The starting design is a 70-residue minibinder against RanGAP1, a GTPase-activating protein, from Endopterygota.

Target sequence: MSNFDLNTLTSALGEAPAKTGVTFLGKALKWETEAGAKELIDAIDACSSLQFLNLEGNTLGVEAAQGIAKALEKHPELKEALWKDLFTGRMKTEIPIALKAMGQGMITAGAQLTVLDCSDNALGPNGMTGLVDLLQSTACYTLQKFLRSYQRA

Starting binder: GIEVYNFGENSEEVRKNAELFKWFRPWMEKKIKEAYGDKLTEEEKEKMVRQNFMIYLILKNVFGIEPPQQ

Predicted structure:
């Protein structure tokens, strides 16, 4: 069992309504440090209602993840964490550390997530250790969709 | 009875998950009460319990997480 989606019928509709959030989808940015992630962190800080955060198609290092997590602490309204394909080229040991930092930021914020998409990150058991605290926290009590599978054609 | 989602490919797996759910439900209801007090309807609580059981089953499958001792 790689994924679950309790709202399978509703997930077939595909498109969320217009929501306020931040997207860097597919920009192929390499966030190594907090300073290197300044544009993203500033966008998060400027978003008064951060309902989704889409980082798909970029790469995230530990120091950058720690800085982004600090920014997320201010956003209890966050519902959708869309982190598909966010660790391409990263060491296996980095991934759980970065994910744990991001998760702790959302726990500290008091977020009530509905979607957590960590697909296409090649998460094995070691990578998943970064998500355990988040998945067992009150931030994921409301979780309706969790994706972690790796789809390489 | 319990409206347990069918989390298995055979009757043995379904029975095992039904036994796990008997333990899981009161444990999770306690956690929900600690977090939400009396703010949730019974229907919202039931949905939340079931959603979190699916999370638990994923974690159990990956890490072998066992129920905590009472």
């Amino acid at each position: 069992m790689s994924n679950f989606d309790l709202n399978t019928l509703t997930s077939a509709l595909g498109e969320a309504p217009a929501k306020t959030g931040v997207t860097f989808l597919g920009k192929a940015l390499k966030w190594e440090t907090e300073a290197g992630a300044k544009e993203l962190i500033d966008a998060i800080d400027a978003c008064s209602s951060l309902q989704f955060l889409n980082l798909e198609g970029n790469t995230l290092g530990v120091e950058a993840a720690q800085g982004i997590a600090k920014a997320l602490e201010k956003h209890p309204e966050l519902k959708e964490a869309l982190w598909k394909d966010l660790f391409t080229g990263r060491m296996k040991t980095e991934i759980p550390i970065a994910l744990k930092a991001m998760g702790q930021g959302m726990i500290t914020a008091g977020a009530q997530l509905t979607v957590l998409d960590c697909s296409d990150n090649a998460l094995g058991p070691n990578g998943m250790t970064g998500l355990v605290d988040l998945l067992q926290s009150t931030a994921c009590y409301t979780l309706q969709k969790f994706l972690r599978s790796y789809q390489r054609a | 009875g319990i409206e347990v989602y069918n989390f298995g490919e055979n009757s043995e797996e379904v029975r095992k998950n039904a036994e796990l759910f008997k333990w899981f439900r009161p444990w999770m209801e306690k956690k929900i009460k600690e977090a939400y007090g009396d703010k949730l309807t019974e229907e919202e609580k039931e949905k939340m319990v079931r959603q979190n059981f699916m999370i638990y089953l994923i974690l159990k499958n990956v890490f072998g997480i066992e129920p905590p001792q009472q």

The binder rests its third helix on the target. Binder Q51, M54, I55, I58, L59, V62 and F63 cover a largely nonpolar surface that includes target F4, L6, M128, V132, L135 and L143. Binder M28, K31, A35, M48 and N52 gather around Y141 in a target loop. The structures and outcomes that follow all come from computed models of the interface, not from measurements.

## Positions 51 and 55

What happens when the binder takes Q51L and I55D? Predicted affinity decreases sharply, and the model cannot place the variant reliably. Q51 originally lies against target L6, and I55 against target F4, L135 and L143. Burying aspartate among those nonpolar groups is probably costly, though the substitutions are not separated.

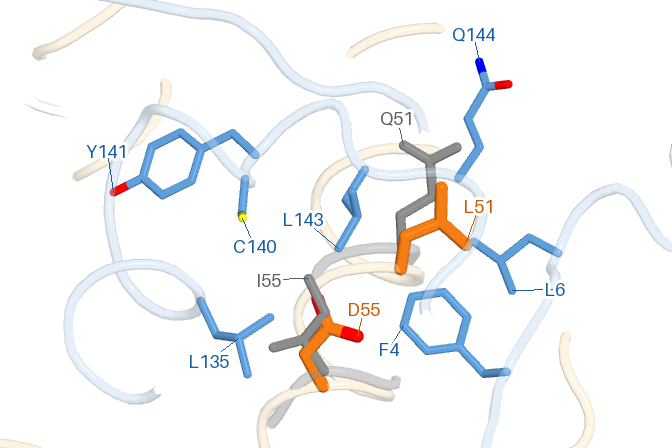
I55D and Q51L near target F4, L6, L135 and L143, with old side chains gray, new ones orange and target residues blue. In every panel, a dashed line is a polar contact in that particular model; a bond that most other predictions lack is treated as absent in the text.

## Positions 31 and 51

How does the starting design take K31D with Q51D? It becomes far less likely to bind, by the model, and has no dependable pose. K31 and Q51 normally rest on target Y141 and L6, and short, charged aspartates may be unable to replace that packing.

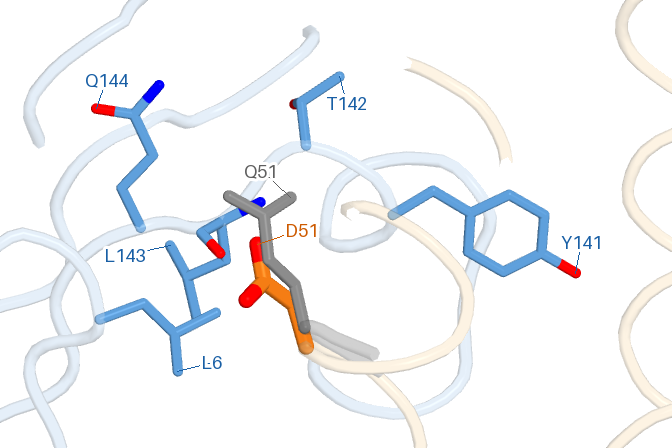
Q51D near target L6 and Y141.

## Positions 31 and 51 again

What about K31Q with Q51F? This pair is computed to be strongly unfavorable, again with an uncertain placement. Phenylalanine might seem suited to target L6, but its ring may not fit, or losing the lysine beside target Y141 may matter more.

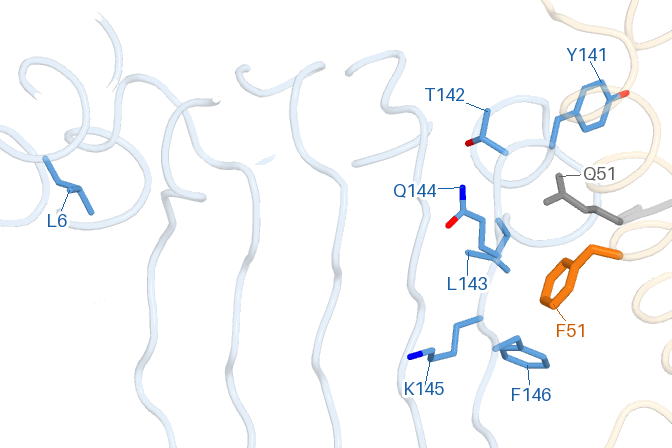
Q51F near target L6, L143 and F146.

## Positions 50 and 52

Where do R50A and N52F leave the starting design? The variant comes out behind in the prediction, without a settled pose. Binder R50 has no stable target contact, whereas N52 packs against target Y141 and hydrogen-bonds to its backbone. A phenylalanine side chain cannot make that bond, a likely source of the loss.

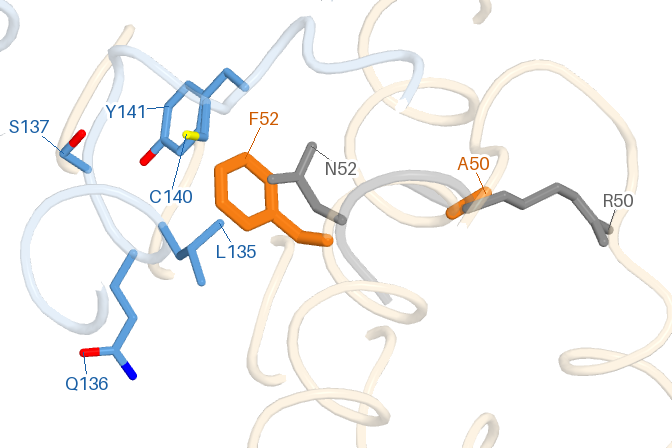
N52F and R50A, with target L135, C140 and Y141.

## Positions 65 and 66

What do I65V and E66P do in the loop after helix 3? Predicted affinity increases greatly, and this variant becomes the running best. I65 only grazes target Q136, and neither E66 nor the new residues hold a target contact, so contacts do not explain the gain. Proline might stiffen the loop, but neither substitution is tested alone.

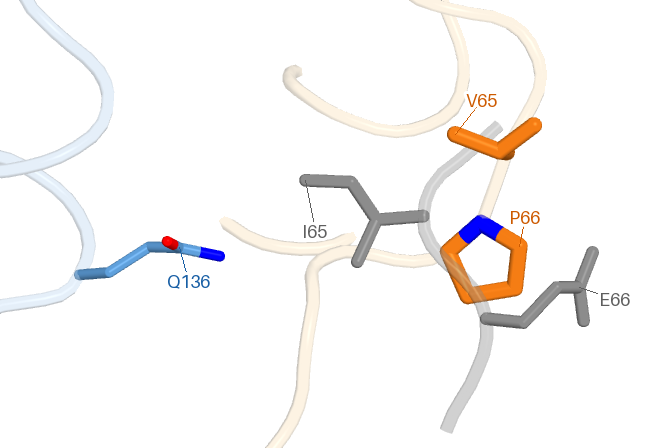
I65V and E66P near target Q136.

## Positions 55 and 59

How does this running best respond to I55A and L59S? It falls far behind in the prediction, with no reliable docking. I55 covers target F4, L135, C140 and L143, while L59 meets target Q136. Shrinking both probably removes much of the helix's nonpolar packing.

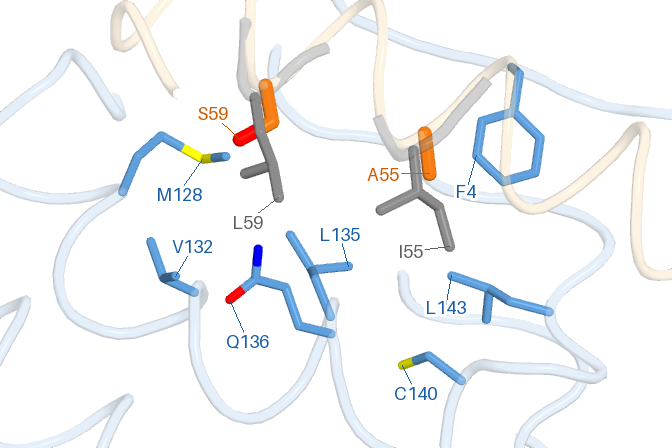
I55A and L59S facing target L135, Q136 and L143.

## Positions 7 and 63

And F7R with F63N? The model finds binding much less likely and offers no trustworthy arrangement. Binder F7 has no lasting target contact, but F63 spreads over target P125, M128, T129 and V132. A small polar amide would presumably cover that patch poorly.

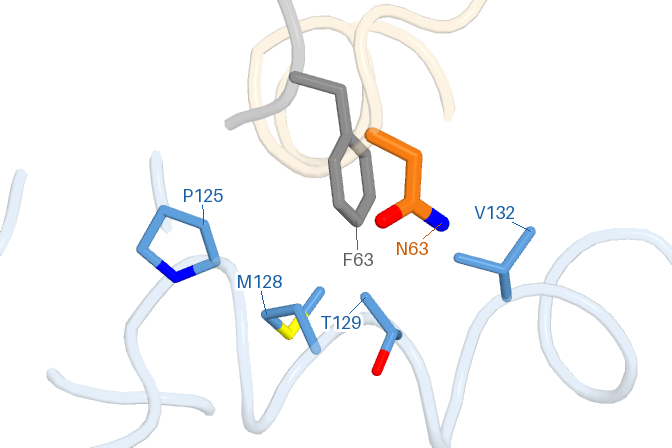
F63N near target P125, M128, T129 and V132.

## Position 7

What does F7L do alone? Predicted affinity decreases. Neither side chain engages the target steadily, yet the pose shifts and binder I58 loses contact with target S2. The effect appears indirect, perhaps acting through the binder's own packing.

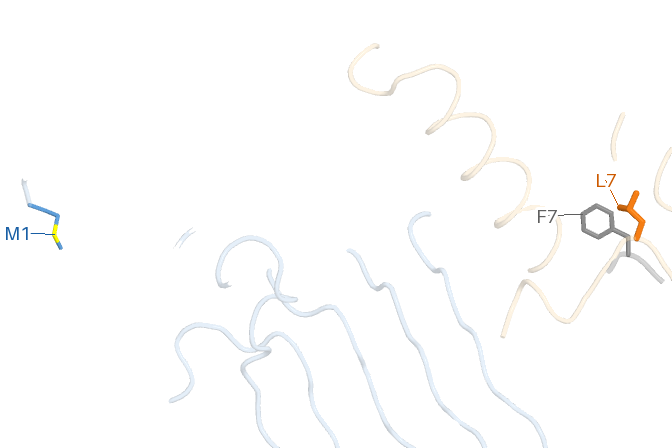
F7L with target M1.

## Position 57

What follows from L57P? The substitution is computed to be highly unfavorable, leaving the pose unresolved. Binder L57 touches target M1 from within helix 3. Proline lacks the backbone NH needed for helical hydrogen bonding, so it may distort the main contact helix.

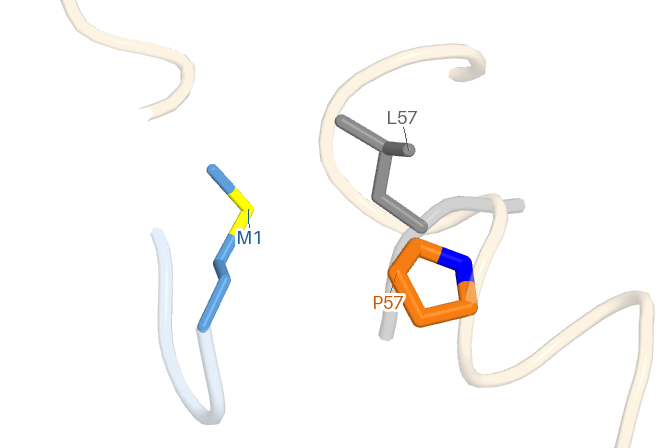
L57P beside target M1.

## Positions 52 and 63

How do N52F and F63M fare together? Predicted affinity drops steeply, and no convincing pose emerges. N52F again removes the group that bonds to the backbone of target Y141. Methionine keeps position 63 nonpolar but lacks the broad ring that lies over target M128 and V132. Either could contribute.

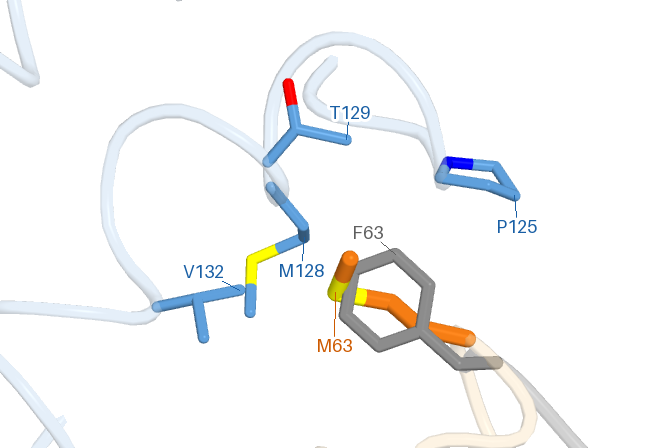
F63M near target M128 and V132.

## Positions 5 and 63

What of Y5L with F63R? This variant is far less likely to bind, by the model, which cannot position it with confidence. Binder Y5 merely brushes target L6, while F63R brings a charge to the mostly nonpolar patch around target M128. All the replacements of F63 are consistent with a preference for its ring, although each has a companion substitution.

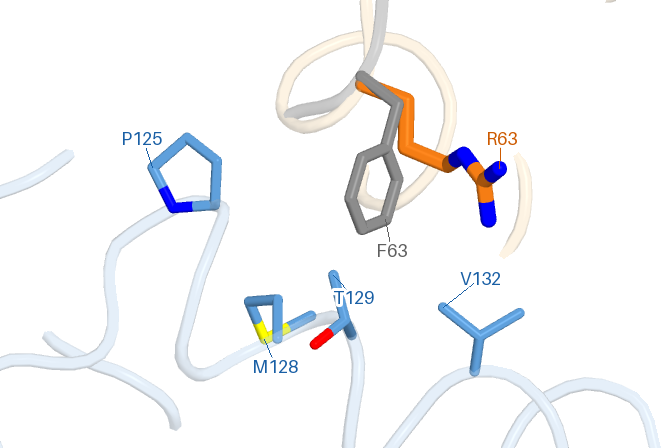
F63R near target P125, M128 and V132.

## Position 8

What happens when G8L adds a side chain to a binder loop? The variant comes out ahead in the prediction and becomes the running best, retaining I65V and E66P. G8 has no steady target contact, but L8 packs against target Q144, and the pose shifts.

Binder G1 and E3 now form backbone hydrogen bonds with target Y150 and R148, and I2 meets target S119. Meanwhile, binder Q51 leaves target L6, and M54 and I55 leave target F4. The leucine seems to favor pairing the binder's first strand with a target strand, which may outweigh the lost packing.

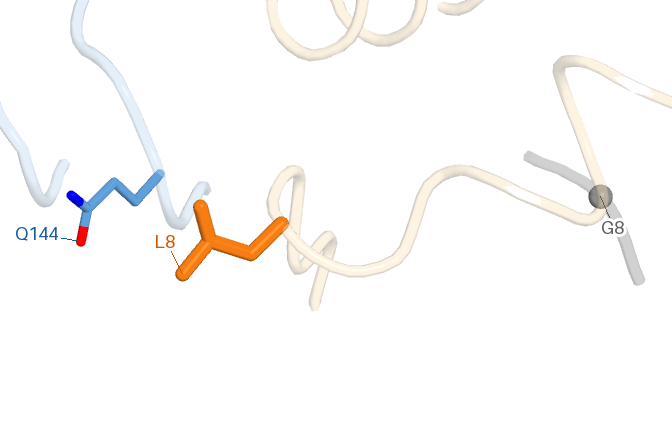
G8L beside target Q144, with the old binder laid onto the new pose.

## Positions 8 and 32

What is the effect of L8K with I32E? It is computed to be very unfavorable. K8 loses leucine's contact with target Q144, and E32 loses isoleucine's faint touch on target Y141. Binder K31 gains contact with that tyrosine, but I55 parts from target L143. Both positions may prefer nonpolar side chains.

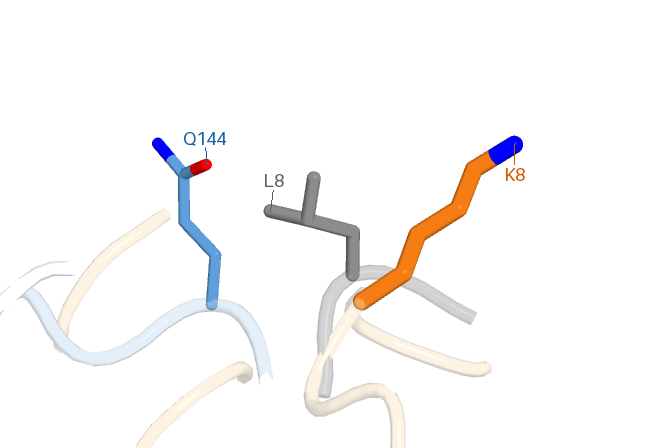
L8K near target Q144.

## Positions 7 and 20

How does F7L fare in the present pose, together with L20D? Predicted affinity increases, and both substitutions join the running best. Binder F7 by now lies against target L143, Q144 and F146. L7 gives up F146 but keeps the other contacts, including a backbone hydrogen bond with Q144. Position 20 stays clear of the target, so contacts offer no obvious explanation. The contrast with F7L alone could reflect the different pose or L20D.

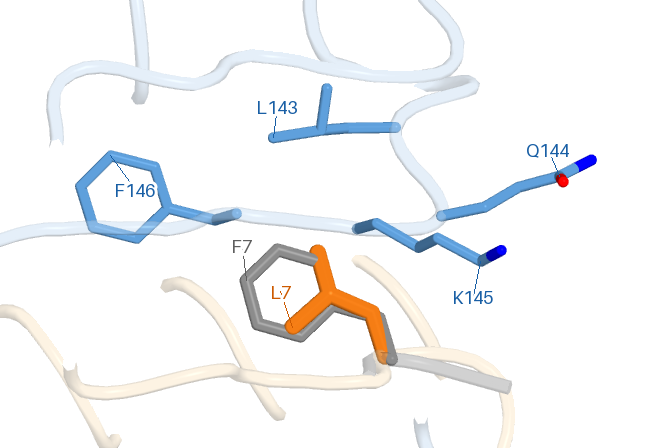
F7L near target L143, Q144 and F146.

## Positions 9 and 36

Where do E9Q and Y36S lead? The variant lands well behind in the prediction, by a large margin. Position 9 remains off the interface, but serine loses Y36's hydrogen bond to target Q112 and only skims target T142. The pose shifts, and binder G1, I2 and E3 lose their links to target Y150, S119 and R148, despite new contacts elsewhere. The tyrosine's reach may help hold the strands in line.

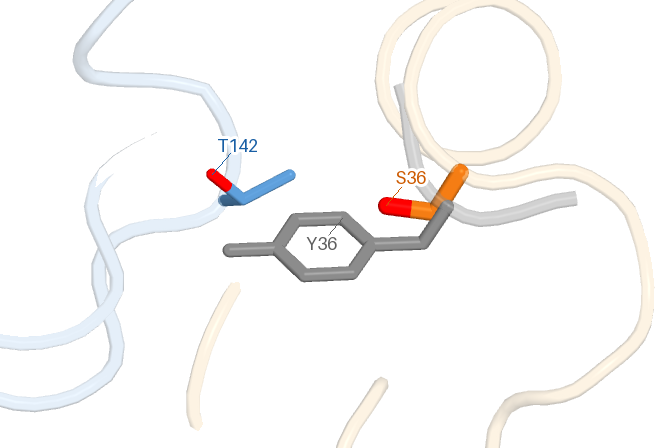
Y36S near target T142, with the old binder laid onto the new pose.

## Positions 2 and 48

What comes of I2Q with M48D? Binding becomes much less likely, by the model. Q2 keeps isoleucine's contact with target S119, adds a hydrogen bond to it and reaches target S149. D48, however, hardly meets target Y141, where methionine packs. Trading nonpolar cover of that ring for a charge plausibly costs more than the new contacts return.

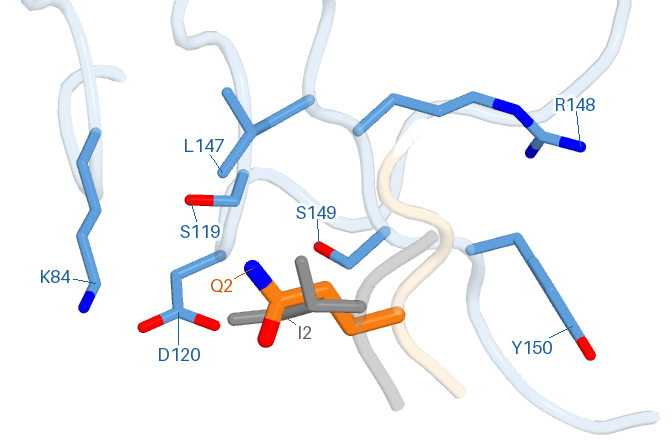
I2Q near target S119 and S149.

## Position 55

What does I55E do by itself? Predicted affinity falls sharply, and the binder has no reliable placement. Isoleucine sits against target L135 and L143, which offer a carboxylate no polar side-chain partner. This isolates position 55 and, in keeping with the aspartate and alanine variants, suggests a need for nonpolar bulk.

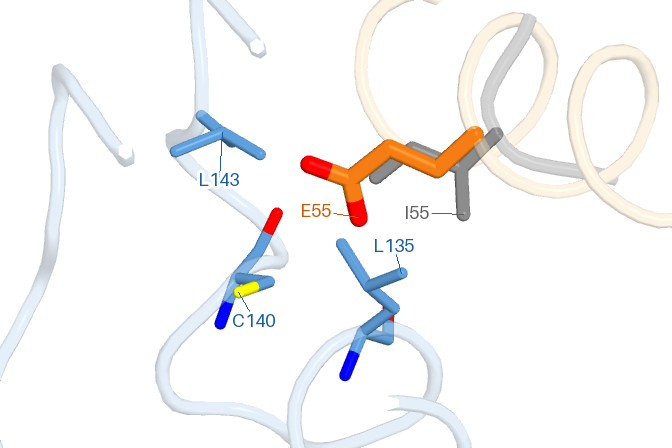
I55E near target L135, C140 and L143.

## Positions 9 and 59

How do E9A and L59F compare with the running best? They come out far behind in the prediction. Position 9 still makes no stable contact, while F59 keeps leucine's contacts with target L135 and Q136 and adds V132. Other contacts rearrange, with binder F63 leaving target R148. The ring may crowd the interface, though E9A could also be responsible.

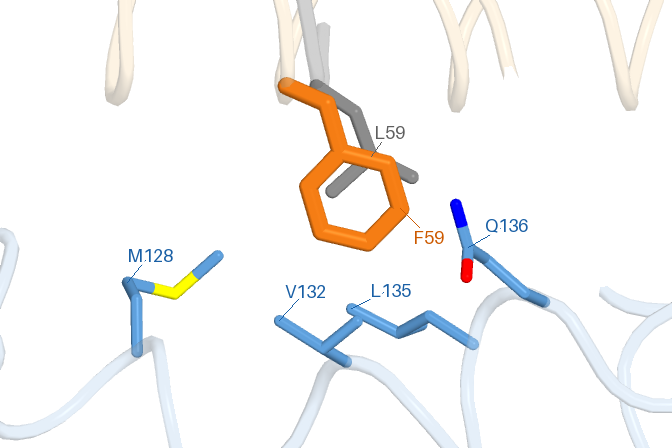
L59F near target V132, L135 and Q136.

## Positions 1 and 7

What results from G1I with L7F? The pair is computed to be unfavorable. I1 preserves glycine's backbone hydrogen bond with target Y150, F7 regains target F146, and binder I2 adds target S149. These contacts do not account for the decline, and neither substitution can be singled out.

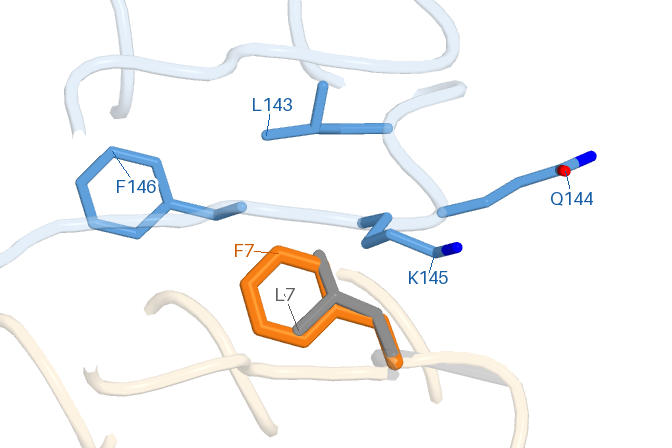
L7F near target L143, Q144 and F146.

## What this target wants

The best design overall carries F7L, G8L, L20D, I65V and E66P. It comes out far ahead of the start in the prediction, with a confidently modelled interface.

Final binder: GIEVYNLLENSEEVRKNAEDFKWFRPWMEKKIKEAYGDKLTEEEKEKMVRQNFMIYLILKNVFGVPPPQQ

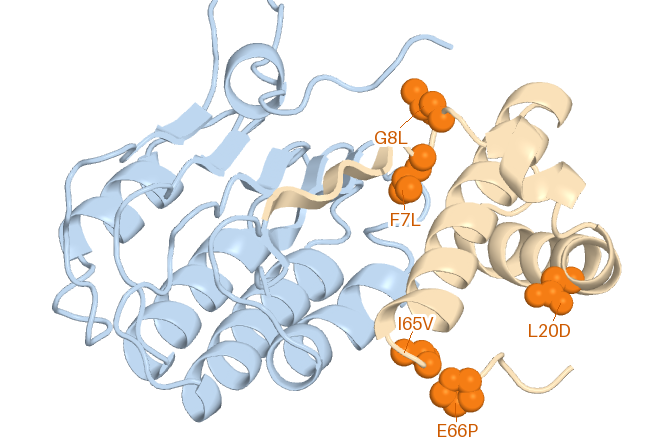
The final complex, with the target pale blue, the binder pale orange and side chains that differ from the start as orange spheres.

The predictions favor a binder strand paired along the target's strand. Binder G1, E3, Y5 and L7 make backbone hydrogen bonds with target Y150, R148, F146 and Q144, while leucine at binder position 8 packs against Q144.

On helix 3, they favor nonpolar side chains of fitting size: I55 against target L135 and L143, L59 against target L135 and Q136, and aromatic F63 against target M128 and R148. Around target Y141, binder M28, A35 and M48 supply nonpolar cover. Binder Q51 and N52 offer amides to that loop's backbone, and Y36 reaches target Q112 with a hydrogen bond. Away from the interface, the V65 and P66 pair is worth keeping.

The clearest things to avoid, by the model, are an acidic residue at binder position 55 and proline within helix 3. Paired substitutions also caution against charges at binder positions 8, 48 and 63, against removing hydrogen-bonding groups at 36, 51 and 52, and against assuming that more contacts mean higher predicted affinity.